User: The target is a dienelactone hydrolase family protein.

Target sequence: MVQQQTVEIKTRDGVMPAHWSLPEGDGPFPAVIVLIEAFGLVPHIKDVADRLAAEGYAALAPDVYYRSLPDNKVSYDELPKAIELMQAVKDDAFIEDMQSAIDFMEQTGKVKAGSLGVTGFCMGGRLSFLCACELPDKIAAAAPFYGGGIANHLEQAANIKCPMLLFFADQDGFIPLDQVEAVDAGLKDLGKDYEIKRYADADHGFFCNNRASYNEAAATDAWDRLKSFLASNLGG

Starting minibinder sequence: MTEEERDALIYKYMAELFPLAEKYVNAKLDGNRAEEAKWGAEIRAVLKEMEGYGFSESGNDVMFQLIVDRVKRKLRAERAAQQ

Structure prediction before any mutation:
Amino acid sequence: MVQQQTVEIKTRDGVMPAHWSLPEGDGPFPAVIVLIEAFGLVPHIKDVADRLAAEGYAALAPDVYYRSLPDNKVSYDELPKAIELMQAVKDDAFIEDMQSAIDFMEQTGKVKAGSLGVTGFCMGGRLSFLCACELPDKIAAAAPFYGGGIANHLEQAANIKCPMLLFFADQDGFIPLDQVEAVDAGLKDLGKDYEIKRYADADHGFFCNNRASYNEAAATDAWDRLKSFLASNLGG
Amino acid sequence: MTEEERDALIYKYMAELFPLAEKYVNAKLDGNRAEEAKWGAEIRAVLKEMEGYGFSESGNDVMFQLIVDRVKRKLRAERAAQQ
């Protein structure tokens, strides 16, 4: 039975809540950080963490918007507020928060050394890639989902040491094919260990079953690929 | 730019972007690639203007995508109800 709880992580700027899901047993477990979409730490994101815990990972979903507490969860109908929260995220502060989250996880004694992955969706996809760039000694695998703007981090991508599995959707008007091709070319030129998986019939947000773009076939395939990727790279 | 100025600009640009996103999504649902490209370019021009105020390209790309997702849900529901 997966054990879920809310934990509090001390950061430079305050206290960041996080959803913490643990497998049955004593550990240590391989670990995965699950990064939010624009709507905050909503049930879908917590469910991804719980599903990873059911697969044997200590899964942490940090409340990236914690500086906006208590008004930092957004319904899918409150688009202006979601955009305000997302636009307030500063990448350097986010990376410091992730270092604090990693320190928390290491201090629990529940996490297997050298076995931390990161994944995330939309904004969290880009932020997952950024973690691999900026925390190369801590991230052992990264799996960004439809991360717009990843191409803007290719200078920092020289720092990446981990394998990556990047998911994109061909119908995604937000992330056009030439942006995906620039990421592919850039990572190839840097000699990185990566795979790009594209879904011809899917759109941005295909993994989230609360969004109009949900695509069950693509989401099921991506989940199976994510599981295999994490097992291969985090201690499977 | 202050947080209040940023938030006010977000509301201003959302009001501008929503009608464009409706045209963009209708073109996409109709399979009209020329109209899709036209309205996509109009949207990108607005997002480029936002960069002039210091909004990041990546944040603007996500903003556009969220608006489009919202419009897609609305328009698909409307078309389904017309059956």
């Amino acid at each position: 039975m997966v054990q879920q709880q809310t934990v509090e992580i001390k950061t430079r700027d305050g206290v960041m809540p996080a959803h913490w899901s643990l497998p049955e047993g004593d550990g240590p477990f391989p670990a995965v950080i699950v990064l939010i979409e624009a709507f905050g730490l909503v049930p879908h994101i917590k469910d991804v963490a719980d599903r990873l815990a059911a697969e044997g990972y200590a899964a942490l979903a940090p409340d990236v918007y914690y500086r906006s507490l208590p008004d930092n969860k957004v319904s899918y109908d409150e688009l202006p507020k979601a955009i305000e929260l997302m636009q307030a995220v500063k990448d350097d502060a986010f990376i410091e928060d992730m270092q604090s989250a990693i320190d928390f996880m290491e201090q629990t004694g529940k996490v297997k050394a050298g076995s931390l992955g990161v994944t995330g969706f939309c904004m969290g996809g880009r932020l997952s890639f950024l973690c691999a760039c900026e925390l190369p000694d801590k991230i052992a695998a990264a799996a960004p989902f439809y991360g717009g703007g990843i191409a803007n981090h290719l200078e920092q991508a020289a720092n990446i040491k981990c394998p990556m599995l990047l998911f994109f959707a061909d119908q995604d008007g937000f992330i056009p094919l030439d942006q995906v091709e620039a990421v592919d070319a850039g990572l190839k030129d840097l000699g990185k260990d990566y795979e790009i998986k594209r879904y011809a019939d899917a759109d941005h947000g295909f993994f989230c079953n609360n969004r109009a773009s949900y695509n069950e076939a693509a989401a099921t395939d991506a989940w199976d690929r994510l599981k295999s990727f994490l097992a291969s790279n985090l201690g499977g | 730019m202050t947080e209040e100025e940023r938030d006010a600009l977000i509301y201003k640009y959302m009001a501008e972007l929503f009608p464009l996103a409706e045209k963009y999504v209708n073109a996409k649902l109709d399979g009209n690639r020329a109209e899709e490209a036209k309205w996509g370019a109009e949207i990108r021009a607005v997002l480029k203007e936002m960069e002039g105020y210091g909004f990041s390209e990546s944040g603007n790309d996500v903003m556009f995508q969220l608006i489009v997702d919202r419009v897609k849900r609305k328009l698909r529901a409307e078309r389904a109800a017309q059956q």

All structures and binding effects here are computed predictions, so experiments might show otherwise.

Binder I10, in helix 1, rests against target I83, E84 and Q87. Report the expected outcome of I10L relative to the start.

Reply: Predicted binding improves greatly, and this mutant becomes the working design. Leucine touches the same residues, while binder E57 and D61 gain contacts with target N152. Its different branching may let the whole binder settle better.

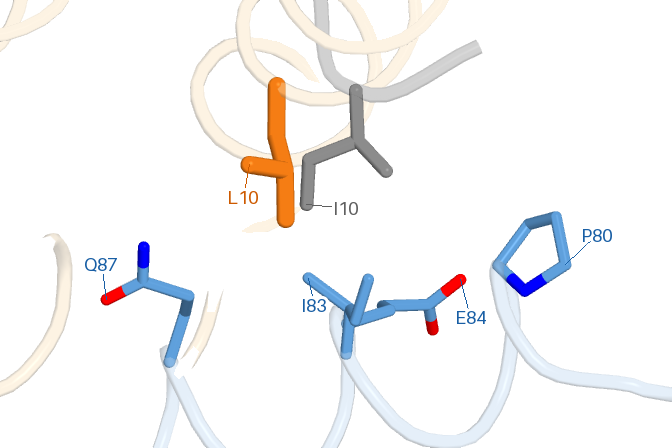
I10L beside target I83, E84 and Q87, with the old side chain gray, the new one orange and target residues blue. Throughout, dashed lines are the polar contacts of just the one model drawn; some don't hold up in repeat predictions, and the text doesn't count them.

User: Binder M50 and F55 only graze target Q87. How would binding shift with M50L+F55Y?

Reply: It is predicted to weaken sharply, and the binder cannot be placed with confidence. Such marginal contacts do not explain the loss.

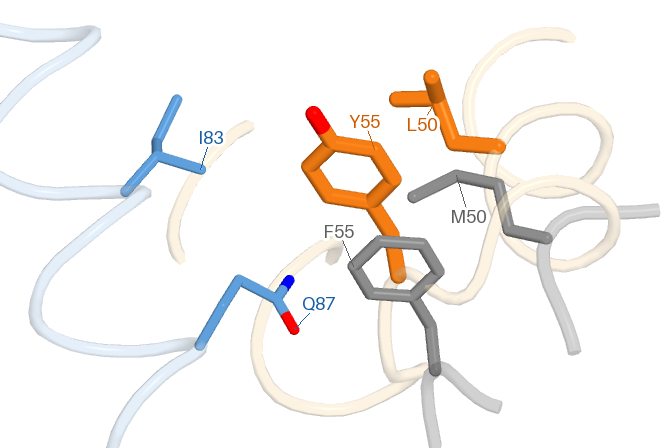
M50L+F55Y near target I83 and Q87.

User: In helix 3, binder Q65 hydrogen-bonds to target D172, H204 and the backbone of Y146 and G148, while binder D69 forms a salt bridge with target R211. Does Q65F+D69H bind more tightly or more loosely than the working design?

Reply: Much more loosely, in the prediction. F65 still touches target D172 and H204 but cannot make those hydrogen bonds, and H69 loses the salt bridge. Either polar loss could be responsible.

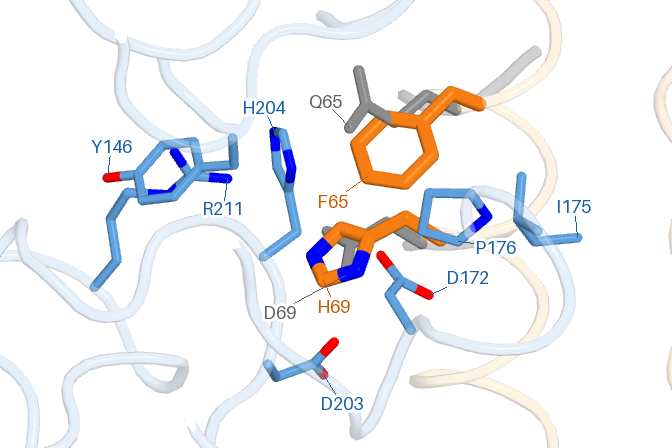
Q65F+D69H among target Y146, D172, H204 and R211.

User: Binder R6 touches target A88, M14 meets target P80 and I83, F18 target L79, and F64 target F174. Does R6L+M14L+F18V+F64L hurt binding?

Reply: Yes, predicted binding suffers badly. L14 and L64 keep their partners, but L6 and V18 lose steady contact, and binder D69 loses its salt bridge. Shorter side chains may leave helix 1 poorly supported.

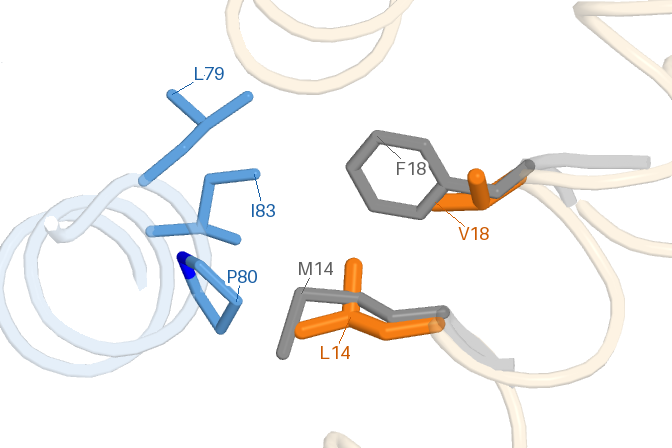
M14L+F18V beside target L79, P80 and I83.

User: Binder S58 hydrogen-bonds to target R126 and touches target N152. What's the likely effect of S58Q?

Reply: A large predicted loss. Glutamine touches both residues but lacks the hydrogen bond, and nearby binder E57 and D61 lose contacts. This spot probably suits a small polar side chain.

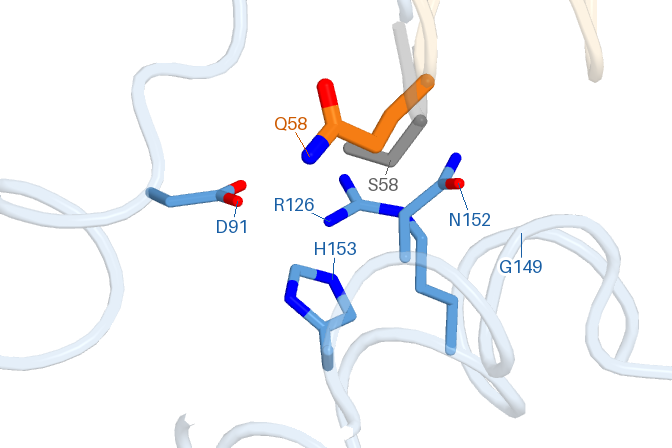
S58Q near target R126, N152 and H153.

User: Binder M14 lies against target P80 and I83. Report the expected outcome of M14I.

Reply: Binding is expected to be impaired. Isoleucine keeps both partners, but binder R6 loses target A88 and binder F18 loses target L79. Flexible, unbranched methionine may seat the helix better.

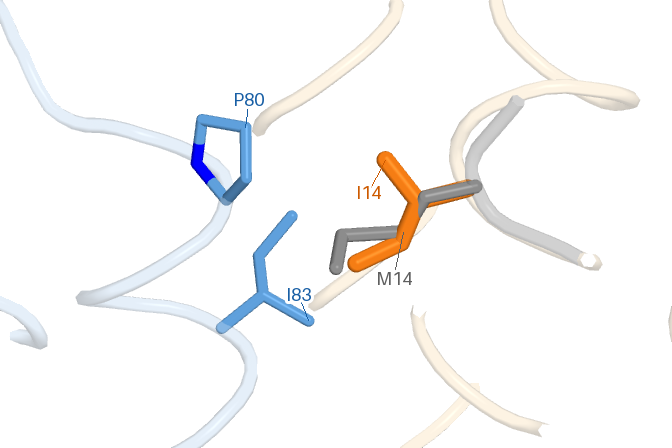
M14I against target P80 and I83.

User: Binder D7 and L10 both touch target E84, F18 and R70 touch target L79, and R70 hydrogen-bonds to the target's Y76 backbone. How would binding shift with D7L+L10M+F18I+R70E?

Reply: Modelled binding falls steeply, with no reliable bound arrangement. Reversing the charge at 70 and reshaping the nonpolar contacts could both contribute, but their effects cannot be separated.

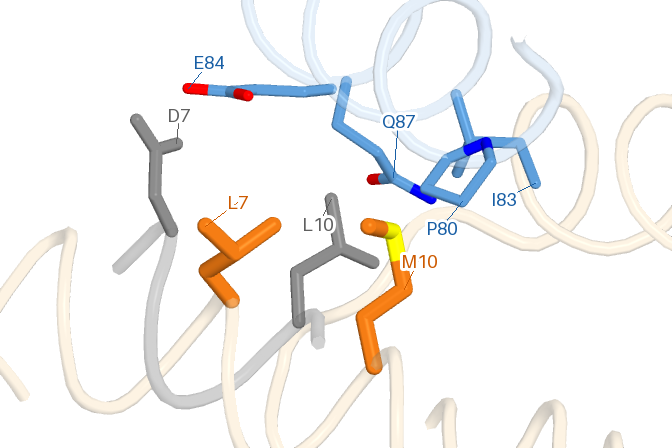
D7L+L10M near target I83, E84 and Q87.

User: Binder L10 and I67 contact target I83, Y11 hydrogen-bonds to target E84, and E57 touches target N152. Is L10F+Y11Q+E57T+I67Q tighter or looser?

Reply: Far looser by prediction, and its position on the target is uncertain. Added bulk at 10 and polarity at 67 may spoil the packing around target I83.

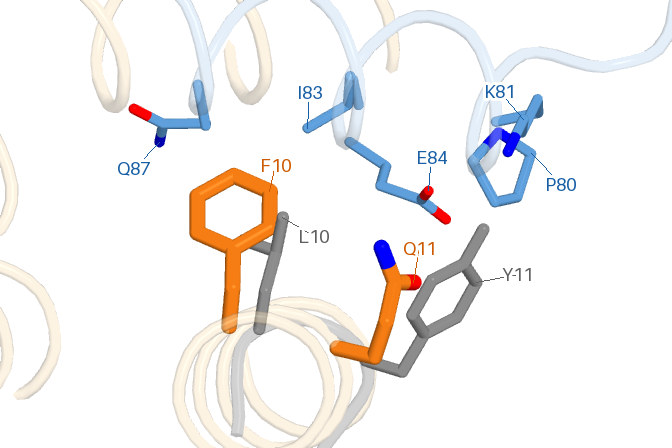
L10F+Y11Q, overlaid on the working design's pose, near target P80, I83 and E84.

User: Binder S58 hydrogen-bonds to target R126 and N60 to target Q87. Binder L66 touches target L79 and C122, and V68 meets target G173. Does S58F+N60E+L66S+V68T hurt?

Reply: Yes, the predicted damage is severe, and no dependable complex emerges. Plausible causes include crowding at 58 and lost hydrophobic contact at 66.

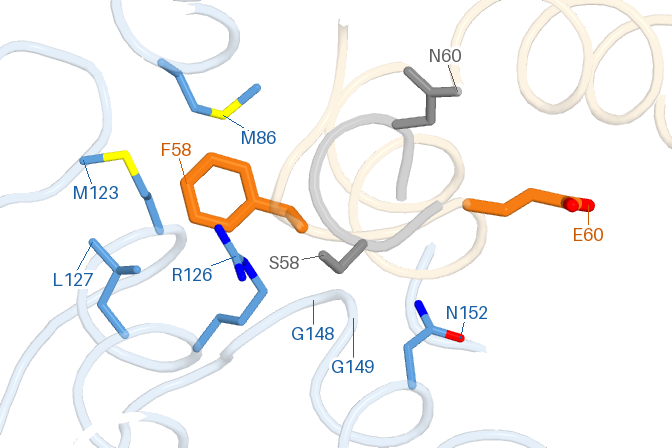
S58F+N60E, overlaid on the working design's pose, near target M86, R126 and N152.

User: Binder R73 hydrogen-bonds to the target's H204 backbone, touches its S213 and lies near its R211. What's the likely effect of R73I?

Reply: No real change is predicted, so the working design still carries only I10L. Isoleucine makes no lasting target contact. Relief of repulsion from target R211 may offset the lost bond.

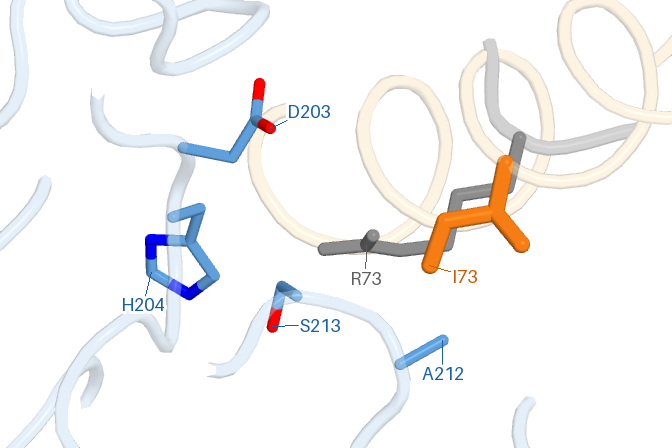
R73I near target H204, A212 and S213.

User: Binder D7 sits against the similarly charged target E84, and binder E57 touches target N152. Report the expected outcome of D7N+E57A.

Reply: Binding is expected to improve, and both mutations join the working design. N7 hydrogen-bonds to target E84, A57 only brushes target N152, and binder R6 now bonds to the target's Q87 backbone. Trading repulsion for a hydrogen bond is a plausible reason, although neither mutation is assessed alone.

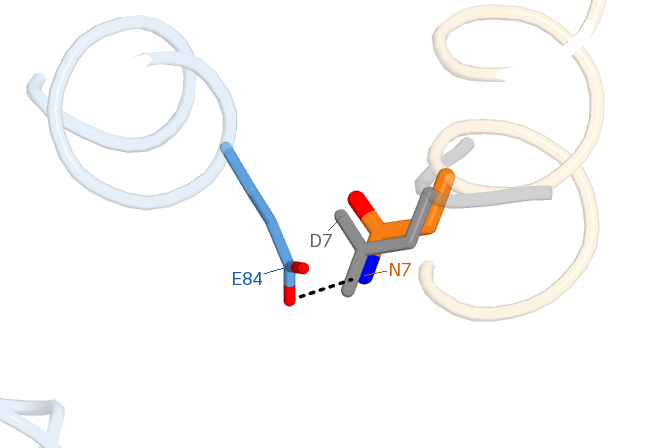
D7N beside target E84.

User: Binder R73 remains near the positive charge of target R211. How would binding shift with R73V?

Reply: It is not expected to shift appreciably, and the working design keeps R73. Valine finds no steady partner, again suggesting that this position contributes little overall.

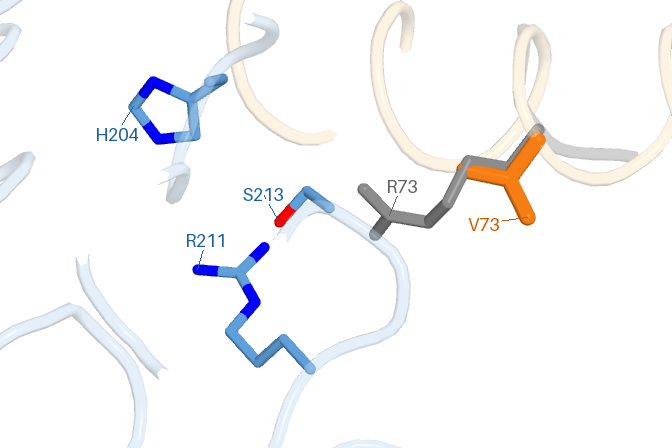
R73V near target H204, R211 and S213.

User: Binder R6 bonds to the target's Q87 backbone, L10 touches target I83, E84 and Q87, K28 has no stable contact, and Q65 bonds to target Y146, G148, D172 and H204. Does R6L+L10H+K28I+Q65L bind more tightly or more loosely?

Reply: Far more loosely, according to the prediction, which yields no trustworthy placement. Leucine cannot reproduce the hydrogen bonds of Q65, and histidine may fit poorly at 10, though the blame cannot be apportioned.

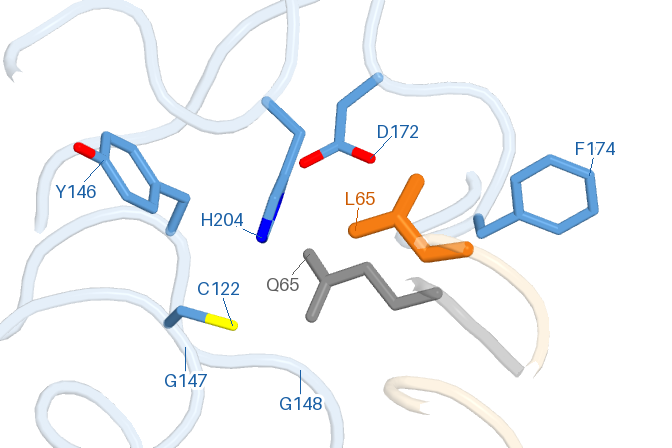
Q65L among target Y146, G148, D172 and H204.

User: Binder Y24 grazes target G173, and A57 grazes target N152. Binder D61 hydrogen-bonds to target N152 and Q179, while F64 rests on target F174. Does Y24F+A57P+D61Q+F64M hurt?

Reply: No, it is predicted to help, and all four mutations are carried forward. Binder F24, M64 and I43 now gather on target F174. Q61 keeps the bond to target Q179 and lies against target G148 and G149, while P57 stays peripheral. Fuller hydrophobic cover of F174 may explain the gain, but no single mutation can be credited.

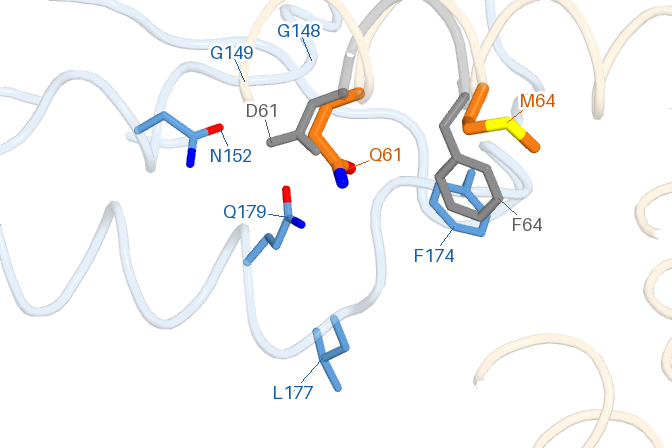
D61Q+F64M near target G148, G149, F174 and Q179.

User: Binder P57 hardly reaches target N152. What's the likely effect of P57T?

Reply: Essentially no predicted change, so P57 stays. Threonine makes fuller contact with target N152, which apparently adds little.

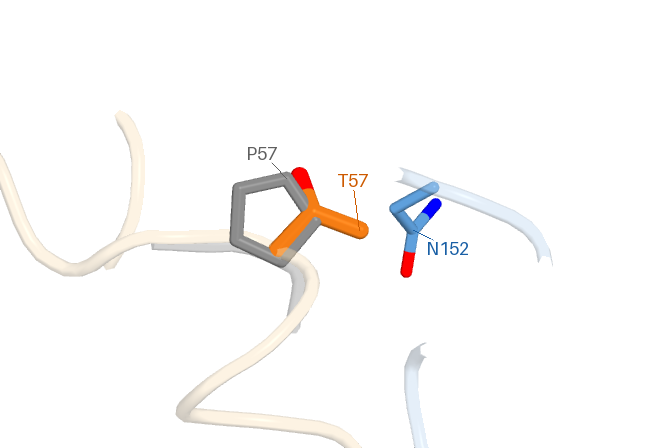
P57T beside target N152.

User: Binder Q61 hydrogen-bonds to target Q179, and D69 forms a salt bridge with target R211. Report the expected outcome of Q61A+D69Q.

Reply: Expected binding is comparable, and the working design stands. A61 touches only target G148, while Q69 hydrogen-bonds to target R211 and the H204 backbone. The new bonds may compensate, or the old ones may be dispensable.

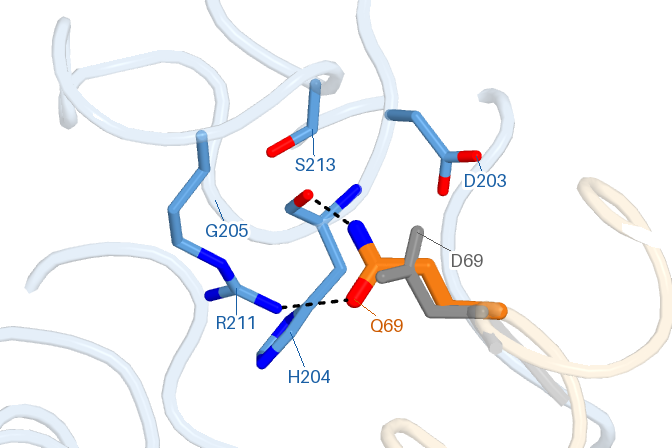
D69Q near target D203, H204 and R211.

User: Binder F24 leans on target F174, and G59 skims target M86 and Q87. How would binding shift with F24Y+G59F?

Reply: Computed binding holds about level, and neither mutation is kept. Y24 retains its contact, and F59 lies against target I83, M86 and Q87. However, binder R6, N7 and N60 lose hydrogen bonds, perhaps cancelling the added packing.

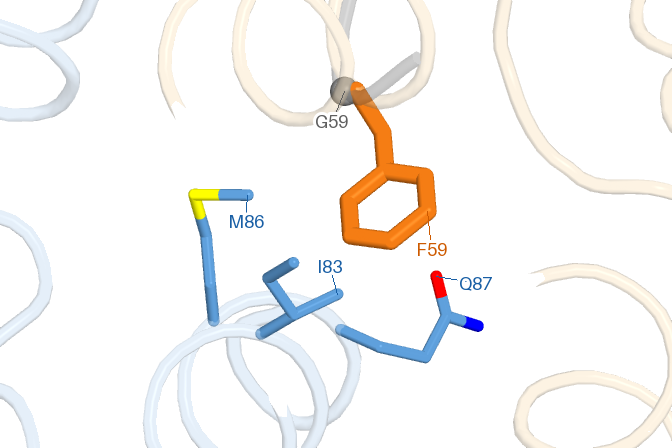
G59F against target I83, M86 and Q87.

User: Binder G59 lightly contacts target M86 and Q87, and R73 now touches target A212 and S213. Is G59Q+R73V tighter or looser?

Reply: Neither: predicted binding is similar, and the working design is unchanged. Q59 hydrogen-bonds to the backbone of target M86 and V89, and V73 touches target A212. Binder N7 loses its bond to target E84 and S58 shifts from target R126 to H153, so gains and losses may balance.

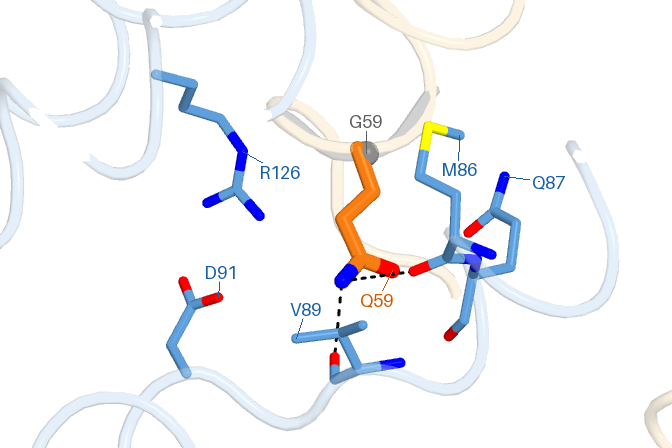
G59Q near target M86, Q87, V89 and R126.

User: Which design ranks best overall, and what does this target want from a binder?

Reply: The best carries D7N+I10L+Y24F+E57P+D61Q+F64M. It has a confidently modelled interface and is predicted to bind far better than the start.

Its sequence: MTEEERNALLYKYMAELFPLAEKFVNAKLDGNRAEEAKWGAEIRAVLKEMEGYGFSPSGNQVMMQLIVDRVKRKLRAERAAQQ

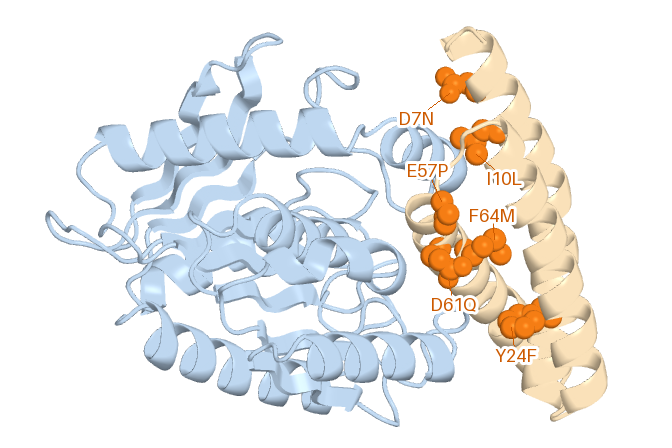
The final complex, with the target pale blue, the binder pale orange and side chains that differ from the start as orange spheres.

The predictions favor nonpolar packing on two target patches. Binder L10, M14, F18, L66 and I67 cover target L79, P80 and I83, while binder F24, I43 and M64 surround target F174. Shape matters, since isoleucine ranks below leucine at 10 and methionine at 14.

They also favor small, polar serine at binder position 58. Evidence from combined mutations points to glutamine at 65, bonding to target D172, H204 and nearby backbone, and to neutral asparagine at 7, beside acidic target E84. Binder positions 57, 59, 61 and 73 appear tolerant, and extra contacts there need not improve predicted binding.

The predictions argue against enlarging binder S58, branching at 14 and, less directly, making 65 hydrophobic or making 66 and 67 polar.